# Substitutions in a minibinder against the RelE toxin

The target was the addiction module toxin RelE, from an Actinomycetota bacterium.

Target sequence: MPSLIQYLEDFNGETPFIRWFFESLTQEEQDFVDFVLDGVLSSSGIDLLSGNWLKDLGDNLYQLRLRILGSDGRARILLRVFLTFFPNDEILIISGYCKLRNPGSANQKFEIDRAKQLLKQWKSKSDTMWNPT

Starting minibinder: VTAQDILDLLLALDPDLADEAREVARRADESGQPEALERAARRGRARHVELSPRFSAYARPLSRDRVRVFVADRRNPPGTVPGVYPIRR

Co-folded model of the target and the binder:
């Protein structure tokens, strides 16, 4: 059963992932992200942990790994997308970054911390969605 | 987009899965999946198909004359292989 995918909105009503998608990605990268979200993540959900598509970062935060290899065997597209799962198995996409254009552990730490902050702020704003009555 | 195109992309993911790749491509051909991808591309539309429980394909037109196709293995180490093919009229 395919999972419904939603995109996190910040306090200003902006969608950080969508903004990054259109402002920072090439057309091929956009096509690839569309494919992975619709064709892989939506159909497999959390099961992607067993295939190394997802990395568990703790506290229901996950990193989705998007990779295309070049003819030399090195990654020519290397993206990271942060997401969480709702209790009903719907998926919330938080943010993303290009690892090739922003390499190194410091950039990775920054992007993980940013995703955590966005999710925390979103939860405080969207309390009724997590605790429907 | 043809069944051979899909087979070529599946073999590029993992050449050691050649027998499985051939069976998946054969079943996709029998089900009309390459034609469905081609038809959607001809109409300017992206289309996702589940080739099998393990493999997905996605086609997105780049122009009136070309389509980009991805295939992915949903259950093994991550990686995808894209190809660009003419859209036949």
């Amino acid at each position: 059963m395919p999972s419904l995918i939603q995109y996190l909105e910040d306090f200003n009503g902006e969608t950080p992932f969508i903004r990054w998608f259109f402002e920072s990605l090439t057309q091929e990268e956009q096509d690839f992200v569309d494919f992975v979200l619709d064709g892989v993540l939506s159909s497999s959900g959390i099961d992607l942990l067993s295939g190394n598509w997802l990395k568990d970062l703790g506290d229901n935060l996950y990193q989705l790994r998007l990779r295309i290899l070049g003819s030399d065997g090195r990654a020519r597209i290397l993206l990271r997308v942060f997401l969480t799962f709702f209790p009903n198995d719907e998926i919330l996409i938080i943010s993303g970054y290009c690892k090739l254009r922003n390499p190194g552990s410091a950039n990775q730490k920054f992007e993980i911390d940013r995703a955590k902050q966005l999710l925390k702020q979103w939860k405080s704003k969207s309390d009724t969605m997590w605790n429907p009555t | 987009v043809t069944a051979q195109d899909i087979l070529d992309l599946l073999l590029a993911l993992d050449p050691d899965l050649a027998d499985e790749a051939r069976e998946v491509a054969r079943r996709a051909d029998e089900s009309g999946q390459p034609e469905a991808l081609e038809r959607a591309a001809r109409r300017g539309r992206a289309r996702h198909v589940e080739l099998s429980p393990r493999f997905s394909a996605y086609a997105r037109p780049l122009s009136r004359d070309r389509v980009r196709v991805f295939v992915a293995d949903r259950r093994n180490p991550p990686g995808t292989v894209p190809g660009v093919y003419p859209i036949r009229r």

All structures and binding outcomes described here were computed, and none was measured in an experiment.

## Round 1: position 76

The first substitution was N to D at position 76, in a binder loop, where the asparagine had no lasting contact with the target. The variant was predicted to bind worse than the starting design, which remained the parent. It could not be placed reliably on the target, and the contacts offered no explanation.

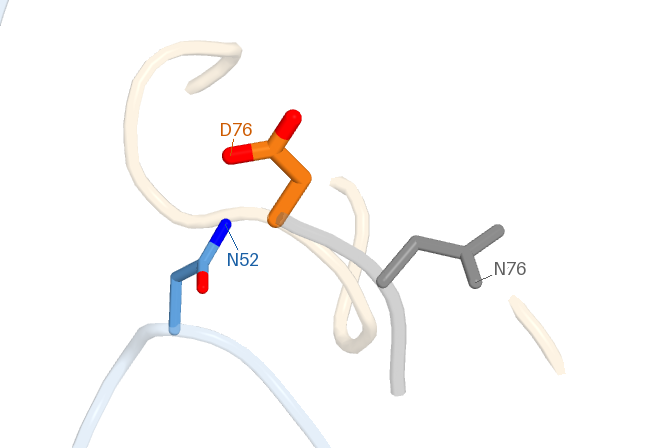
N to D at position 76 near target N52, with the old side chain in gray, the new one in orange and the target in blue. The close-ups each come from a single predicted structure, whose polar contacts are dashed; the text counts only contacts that most of the models share.

## Round 2: position 57

A to R at position 57 altered a residue in the binder's second strand that only grazed target F35. The predicted effect was negative, and the parent was kept. No dependable binding arrangement emerged. A long, charged side chain may have been hard to fit where a methyl group had been.

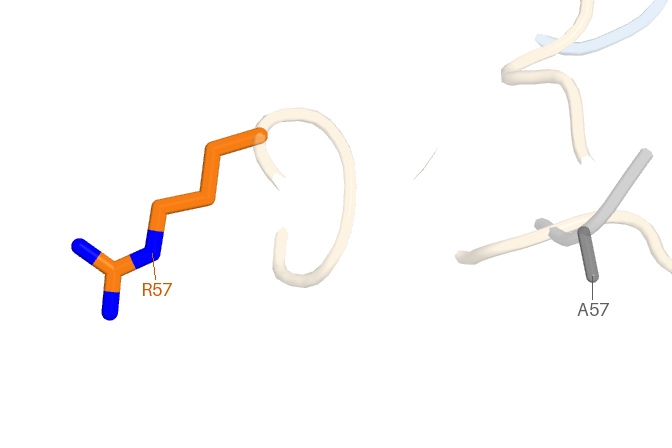
A to R at position 57, overlaid on the parent's pose, with no target residue near enough to draw.

## Round 3: position 74

Binder loop residue R74 lay lightly against target G39, S43, S44 and W53. With R to G at position 74, predicted binding was weaker, so the substitution was dropped. The variant's placement was uncertain. Glycine removed the side chain and freed the backbone, either of which could have unsettled the loop.

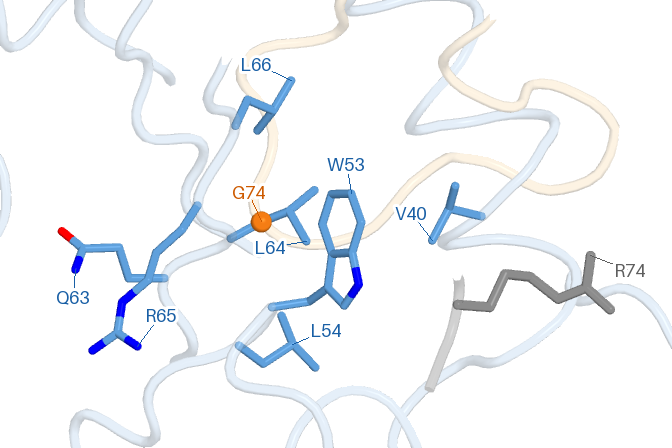
R to G at position 74, overlaid on the parent's pose, with target V40, W53, L54 and Q63 to L66.

## Round 4: position 77

P to G at position 77 replaced a proline in the same loop that made no consistent target contact. The predicted effect was strongly positive, and this variant became the parent.

G77 formed a backbone-to-backbone hydrogen bond with target G51. Binder R74 gained hydrogen bonds to target S44 and, through its own backbone, to W53. Binder T80 settled against target I68, while the backbone of P78 lost its bond to target R67. Proline restricts the backbone and has no amide hydrogen to donate, so glycine probably let the loop follow the target's surface more closely.

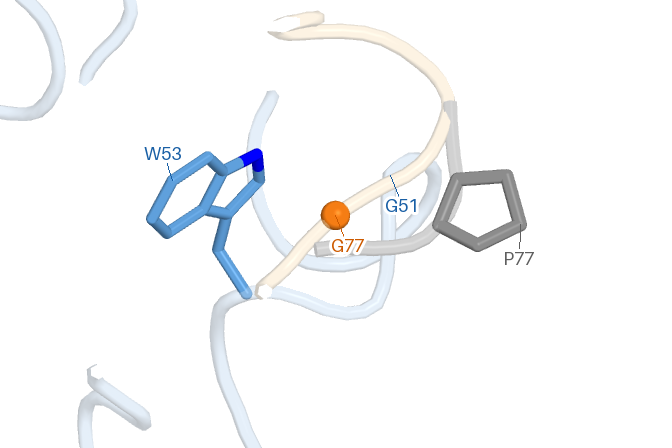
P to G at position 77, with target G51 and W53.

## Round 5: positions 60 and 71

This round combined R to E at position 60 with V to D at position 71. In the binder's second strand, R60 rested against target D31 and formed salt bridges with D31 and D34. V71, in the third strand, brushed target F35.

The pair was predicted to be very harmful and was discarded. No reliable complex was obtained. E60 would have faced acidic residues with a like charge, and D71 put a charge at a hydrophobic strand position, but their effects could not be separated.

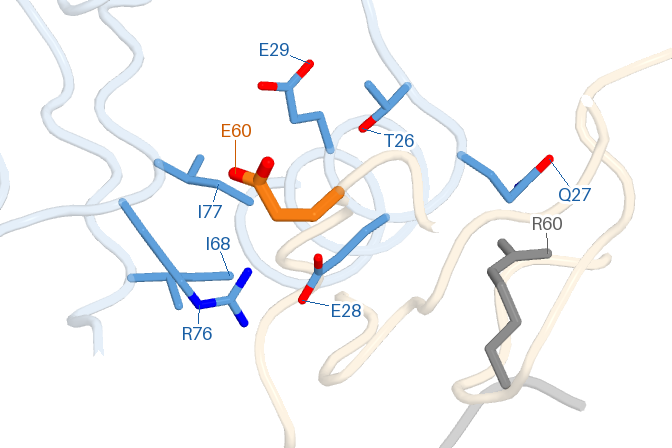
R to E at position 60, overlaid on the parent's pose, with target T26 to E29, I68, R76 and I77.

## Round 6: position 68

Binder R68, in the third strand, lay against target E28 and made a salt bridge with D31. After R to N at position 68, the design was predicted to bind far worse, and the parent stood. The variant found no trustworthy position on the target. Asparagine likely lacked both the charge and the reach to engage this acidic stretch of helix.

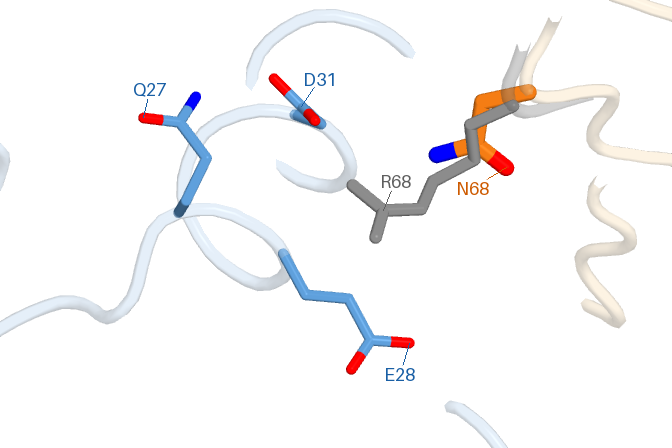
R to N at position 68, with target Q27, E28 and D31.

## Round 7: position 73

D to I at position 73 changed a third-strand residue whose backbone was hydrogen-bonded to target W53. Predicted binding was much weaker, and D73 stayed. The binding geometry was left unresolved. Since the original contact ran through the backbone, the aspartate side chain may have mattered indirectly, by shaping the start of the following loop.

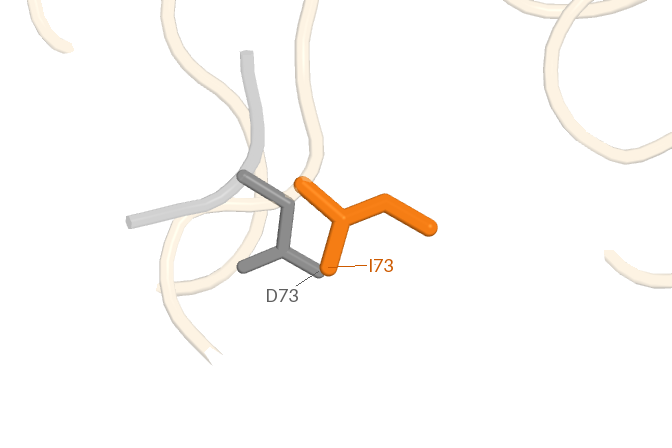
D to I at position 73, with no target residue within drawing range.

## Round 8: position 73

D to E at position 73 kept the negative charge and added a methylene group to the residue whose backbone bonded to target W53. The predicted effect was strongly negative, leaving the parent unchanged. Again the binder had no reliable placement. Charge alone was evidently not enough, and the short reach of aspartate may have been what held the local backbone in shape.

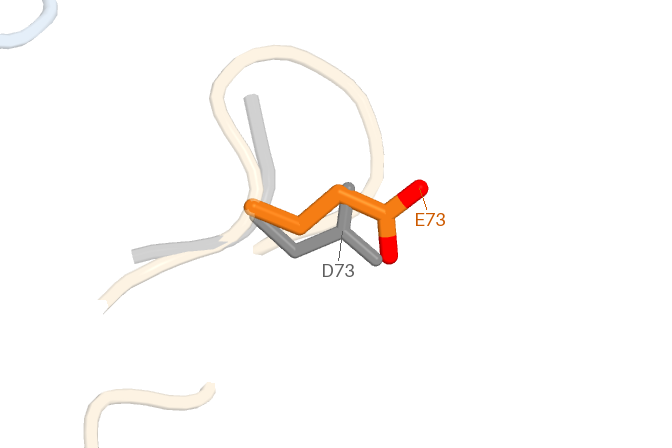
D to E at position 73, with no target residue close enough to show.

## Round 9: position 62

Binder L62, in the second strand, made only glancing contact with target D31. L to V at position 62 was predicted to be harmless, with binding about unchanged, and was not carried forward. Valine grazed D31 just as leucine had, although the backbone of binder R74 lost its bond to target W53. This peripheral site seemed to tolerate a smaller hydrophobic residue.

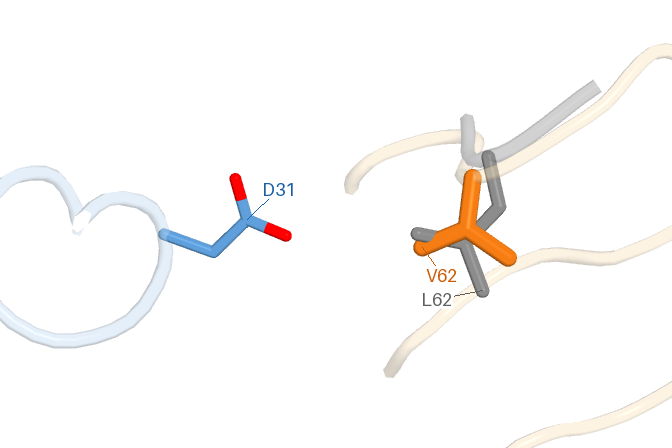
L to V at position 62, with target D31.

## Round 10: position 80

T to A at position 80 shortened a binder loop residue that lay against target F32 and I68 and shared a backbone hydrogen bond with target R67. The variant was predicted to bind far better and became the new parent.

A80 kept the F32 contact and the R67 bond, and touched F35 in place of I68. Binder P78 also gained a backbone-to-backbone bond with R67. A small nonpolar side chain probably fitted the phenylalanines better than branched, polar threonine, letting the loop draw up to the target's strand.

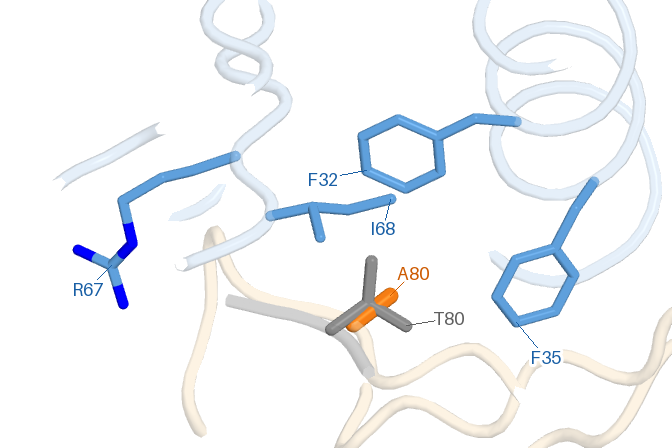
T to A at position 80, with target F32, F35, R67 and I68.

## Round 11: position 76

N to D at position 76 was tried in the new parent, where N76 skimmed target G51 and W53. It was predicted to be very harmful and was set aside.

D76 grazed target G51 and N52. Binder H48 and S56 lost hydrogen bonds to the backbone of target G39, and Y58 left target D34. In exchange, H48 met target F35 and A80 made a backbone bond with target L69. Such scattered changes suggested that the binder had shifted as a whole.

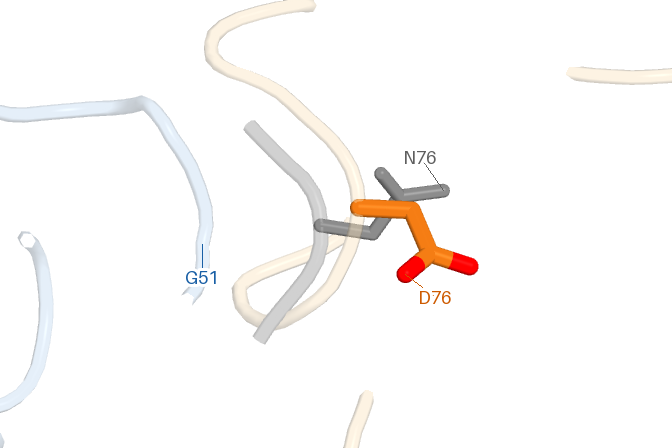
N to D at position 76, with target G51.

## Round 12: position 77

G to N at position 77 added a side chain to the residue that shared a backbone bond with target G51. Predicted binding became much weaker, so glycine was retained.

N77 kept that bond, contacted target N52 and W53, and added hydrogen bonds to N52, R65 and R67. Binder A80 bonded to target L69, but P78 lost its packing against target R65 and R67 and its backbone bond with R67. Asparagine apparently gained its contacts by displacing its neighbour. Like proline, it may have denied the loop a shape that glycine allowed.

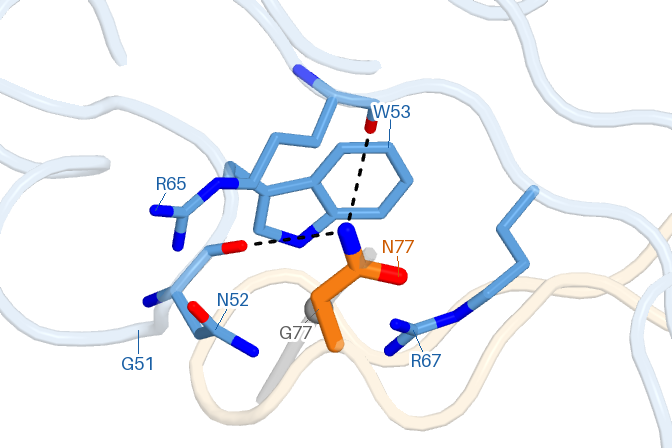
G to N at position 77, with target G51, N52, W53, R65 and R67.

## Round 13: position 76

N to G at position 76 removed the side chain from a residue in light contact with target G51 and W53. The predicted effect was large and negative, and the parent was kept.

G76 grazed only G51. Binder G77 bonded to target W53 and P78 met N52, but P78 stopped packing against R67, H48 lost its G39 bond and Y58 left D34. Since neutral glycine and charged aspartate were both disfavored, asparagine may have been supporting the loop's conformation.

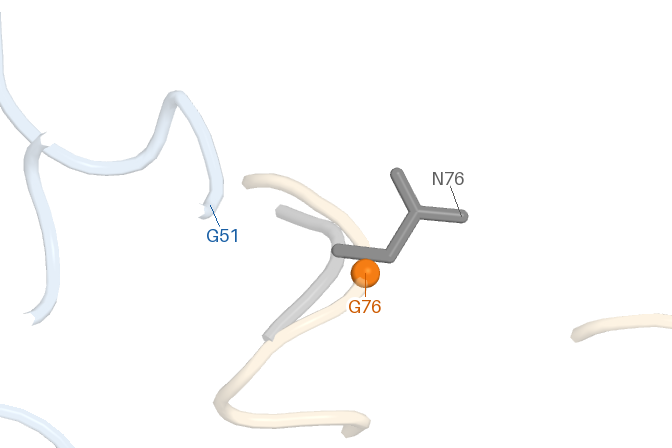
N to G at position 76, with target G51.

## Round 14: position 75

Binder loop residue R75 brushed target S50, G51 and W53. Reversing its charge, with R to E at position 75, gave a design predicted to bind far worse, which was not pursued.

E75 still grazed S50 and G51. Binder R74 lost contact with target V40, S56 with G39, and Y58 with D34. Added negative charge may have been unwelcome on this acidic face of the target, though no direct contact showed it.

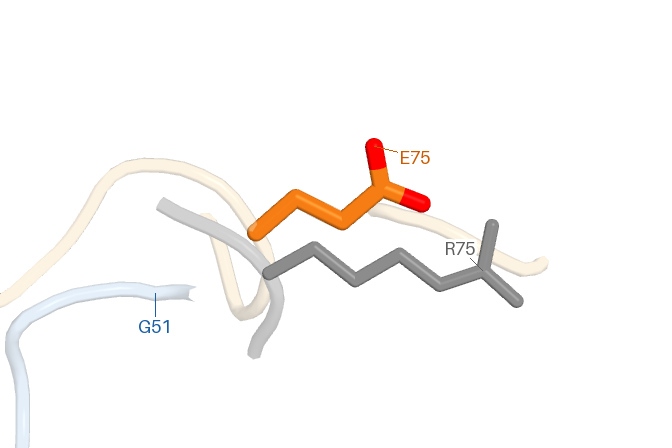
R to E at position 75, with target G51.

## Round 15: position 70

F to I at position 70 replaced a third-strand aromatic residue nestled among target D31, F32, F35 and I68. The substitution was predicted to be very harmful, and F70 remained. No credible complex was modelled. Isoleucine was still hydrophobic, but probably could not fill the space or meet the target's phenylalanines as a broad, flat ring did.

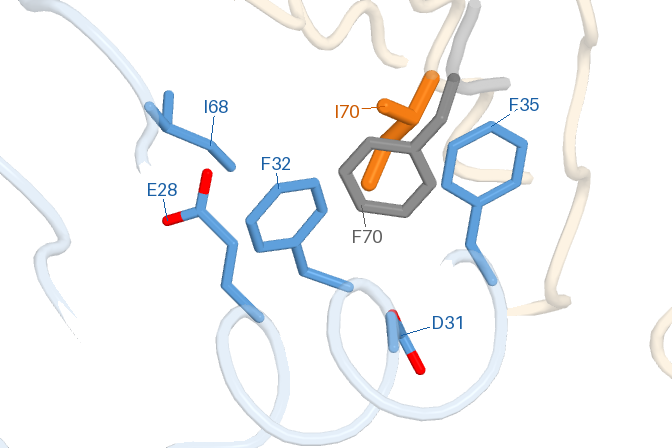
F to I at position 70, with target E28, D31, F32, F35 and I68.

## Round 16: position 62

L to D at position 62 put an acidic residue where leucine had just reached target D31. Predicted binding was weaker, and the parent did not change.

D62 held no lasting target contact. Binder H48 and R74 lost their hydrogen bonds to target G39 and S44, respectively, and Y58 left D34. Because valine had been tolerated, repulsion from D31 or the loss of hydrophobic character was a likelier cause than size.

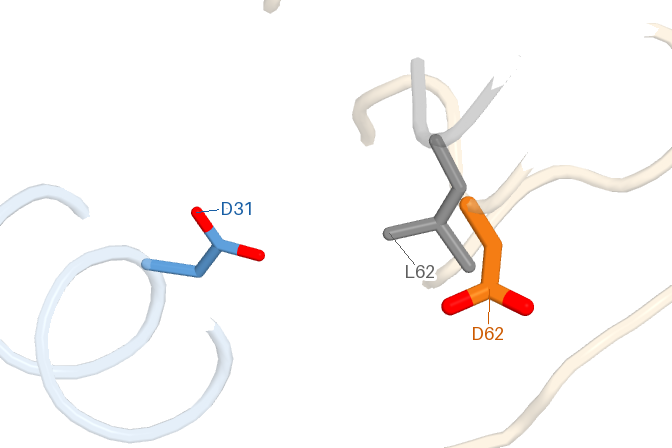
L to D at position 62, with target D31.

## Round 17: positions 48 and 62

H to F at position 48 came together with L to I at position 62. H48, in the binder's first strand, lay against target G39 and hydrogen-bonded to its backbone, while L62 grazed target D31. The combination was predicted to be helpful, and both substitutions passed into the new parent.

F48 gave up the hydrogen bond but spread across target F35, G39 and V40, while I62 only brushed D31. Binder R74 switched its hydrogen bond from target S44 to S43, S56 lost its G39 bond, and A80 left F35. Wider nonpolar packing by F48 was a plausible cause, but neither substitution was tested alone.

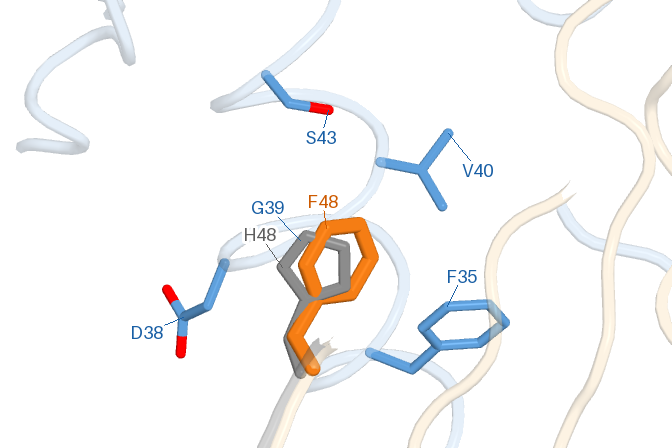
H to F at position 48, with target F35, D38, G39, V40 and S43.

## Round 18: position 68

R to L at position 68 put a nonpolar residue in place of the arginine that touched target E28 and paired with D31. The variant was predicted to bind much worse and was rejected.

L68 lay against D31 with no salt bridge. Binder F48 lost target V40, and R74 lost its bond to S43. Together with the asparagine result, this suggested that the site needed a long, positively charged side chain.

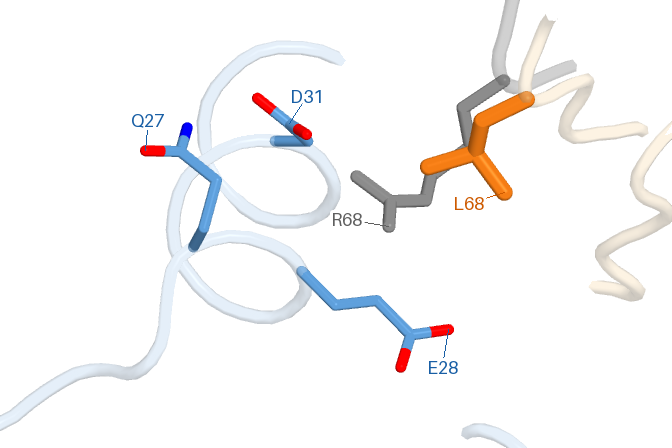
R to L at position 68, with target Q27, E28 and D31.

## What the predictions favor against RelE

The best design came from round 17. It carried H to F at position 48, L to I at position 62, P to G at position 77 and T to A at position 80. Its modelled interface was confident, and it was predicted to bind far better than the starting design.

Final minibinder: VTAQDILDLLLALDPDLADEAREVARRADESGQPEALERAARRGRARFVELSPRFSAYARPISRDRVRVFVADRRNGPGAVPGVYPIRR

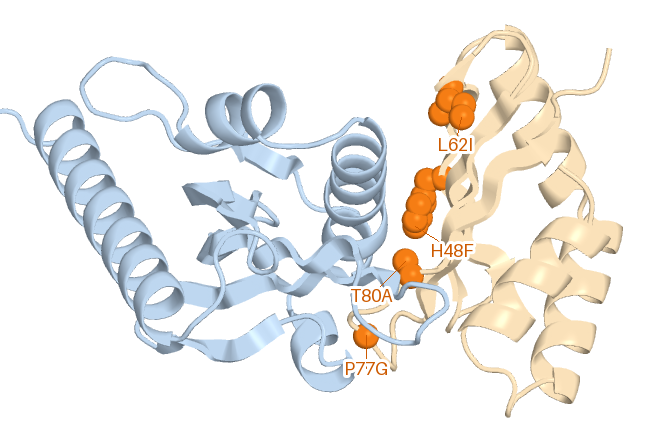
The final complex, with the target in pale blue, the binder in pale orange and the side chains changed from the start as orange spheres.

The predictions favored positive charge opposite the target's acidic helix, with binder R68 paired to D31 and R60 to D31 and D34. The evidence was clearest for R68, since R60 was never changed alone. Beside these, target F32, F35, V40 and I68 formed a hydrophobic patch that suited aromatic residues. Binder F70 sat at its centre, supported by F48, Y58, A72 and P82.

The binder's loop fared best with glycine at position 77 and alanine at position 80. These accompanied backbone bonds from G77 to target G51, and from P78 and A80 to target R67. R74 anchored the loop near target V40, S43 and W53, while D73, R75 and N76 were best left alone despite their sparse contacts.

The predictions argued against neutral replacements for R68, loss of the ring at position 70, arginine at position 57, and acidic residues at positions 62, 75 and 76. They also disfavored proline or asparagine at position 77, where extra local contacts did not make up for disturbing the loop's fit against the target's strand.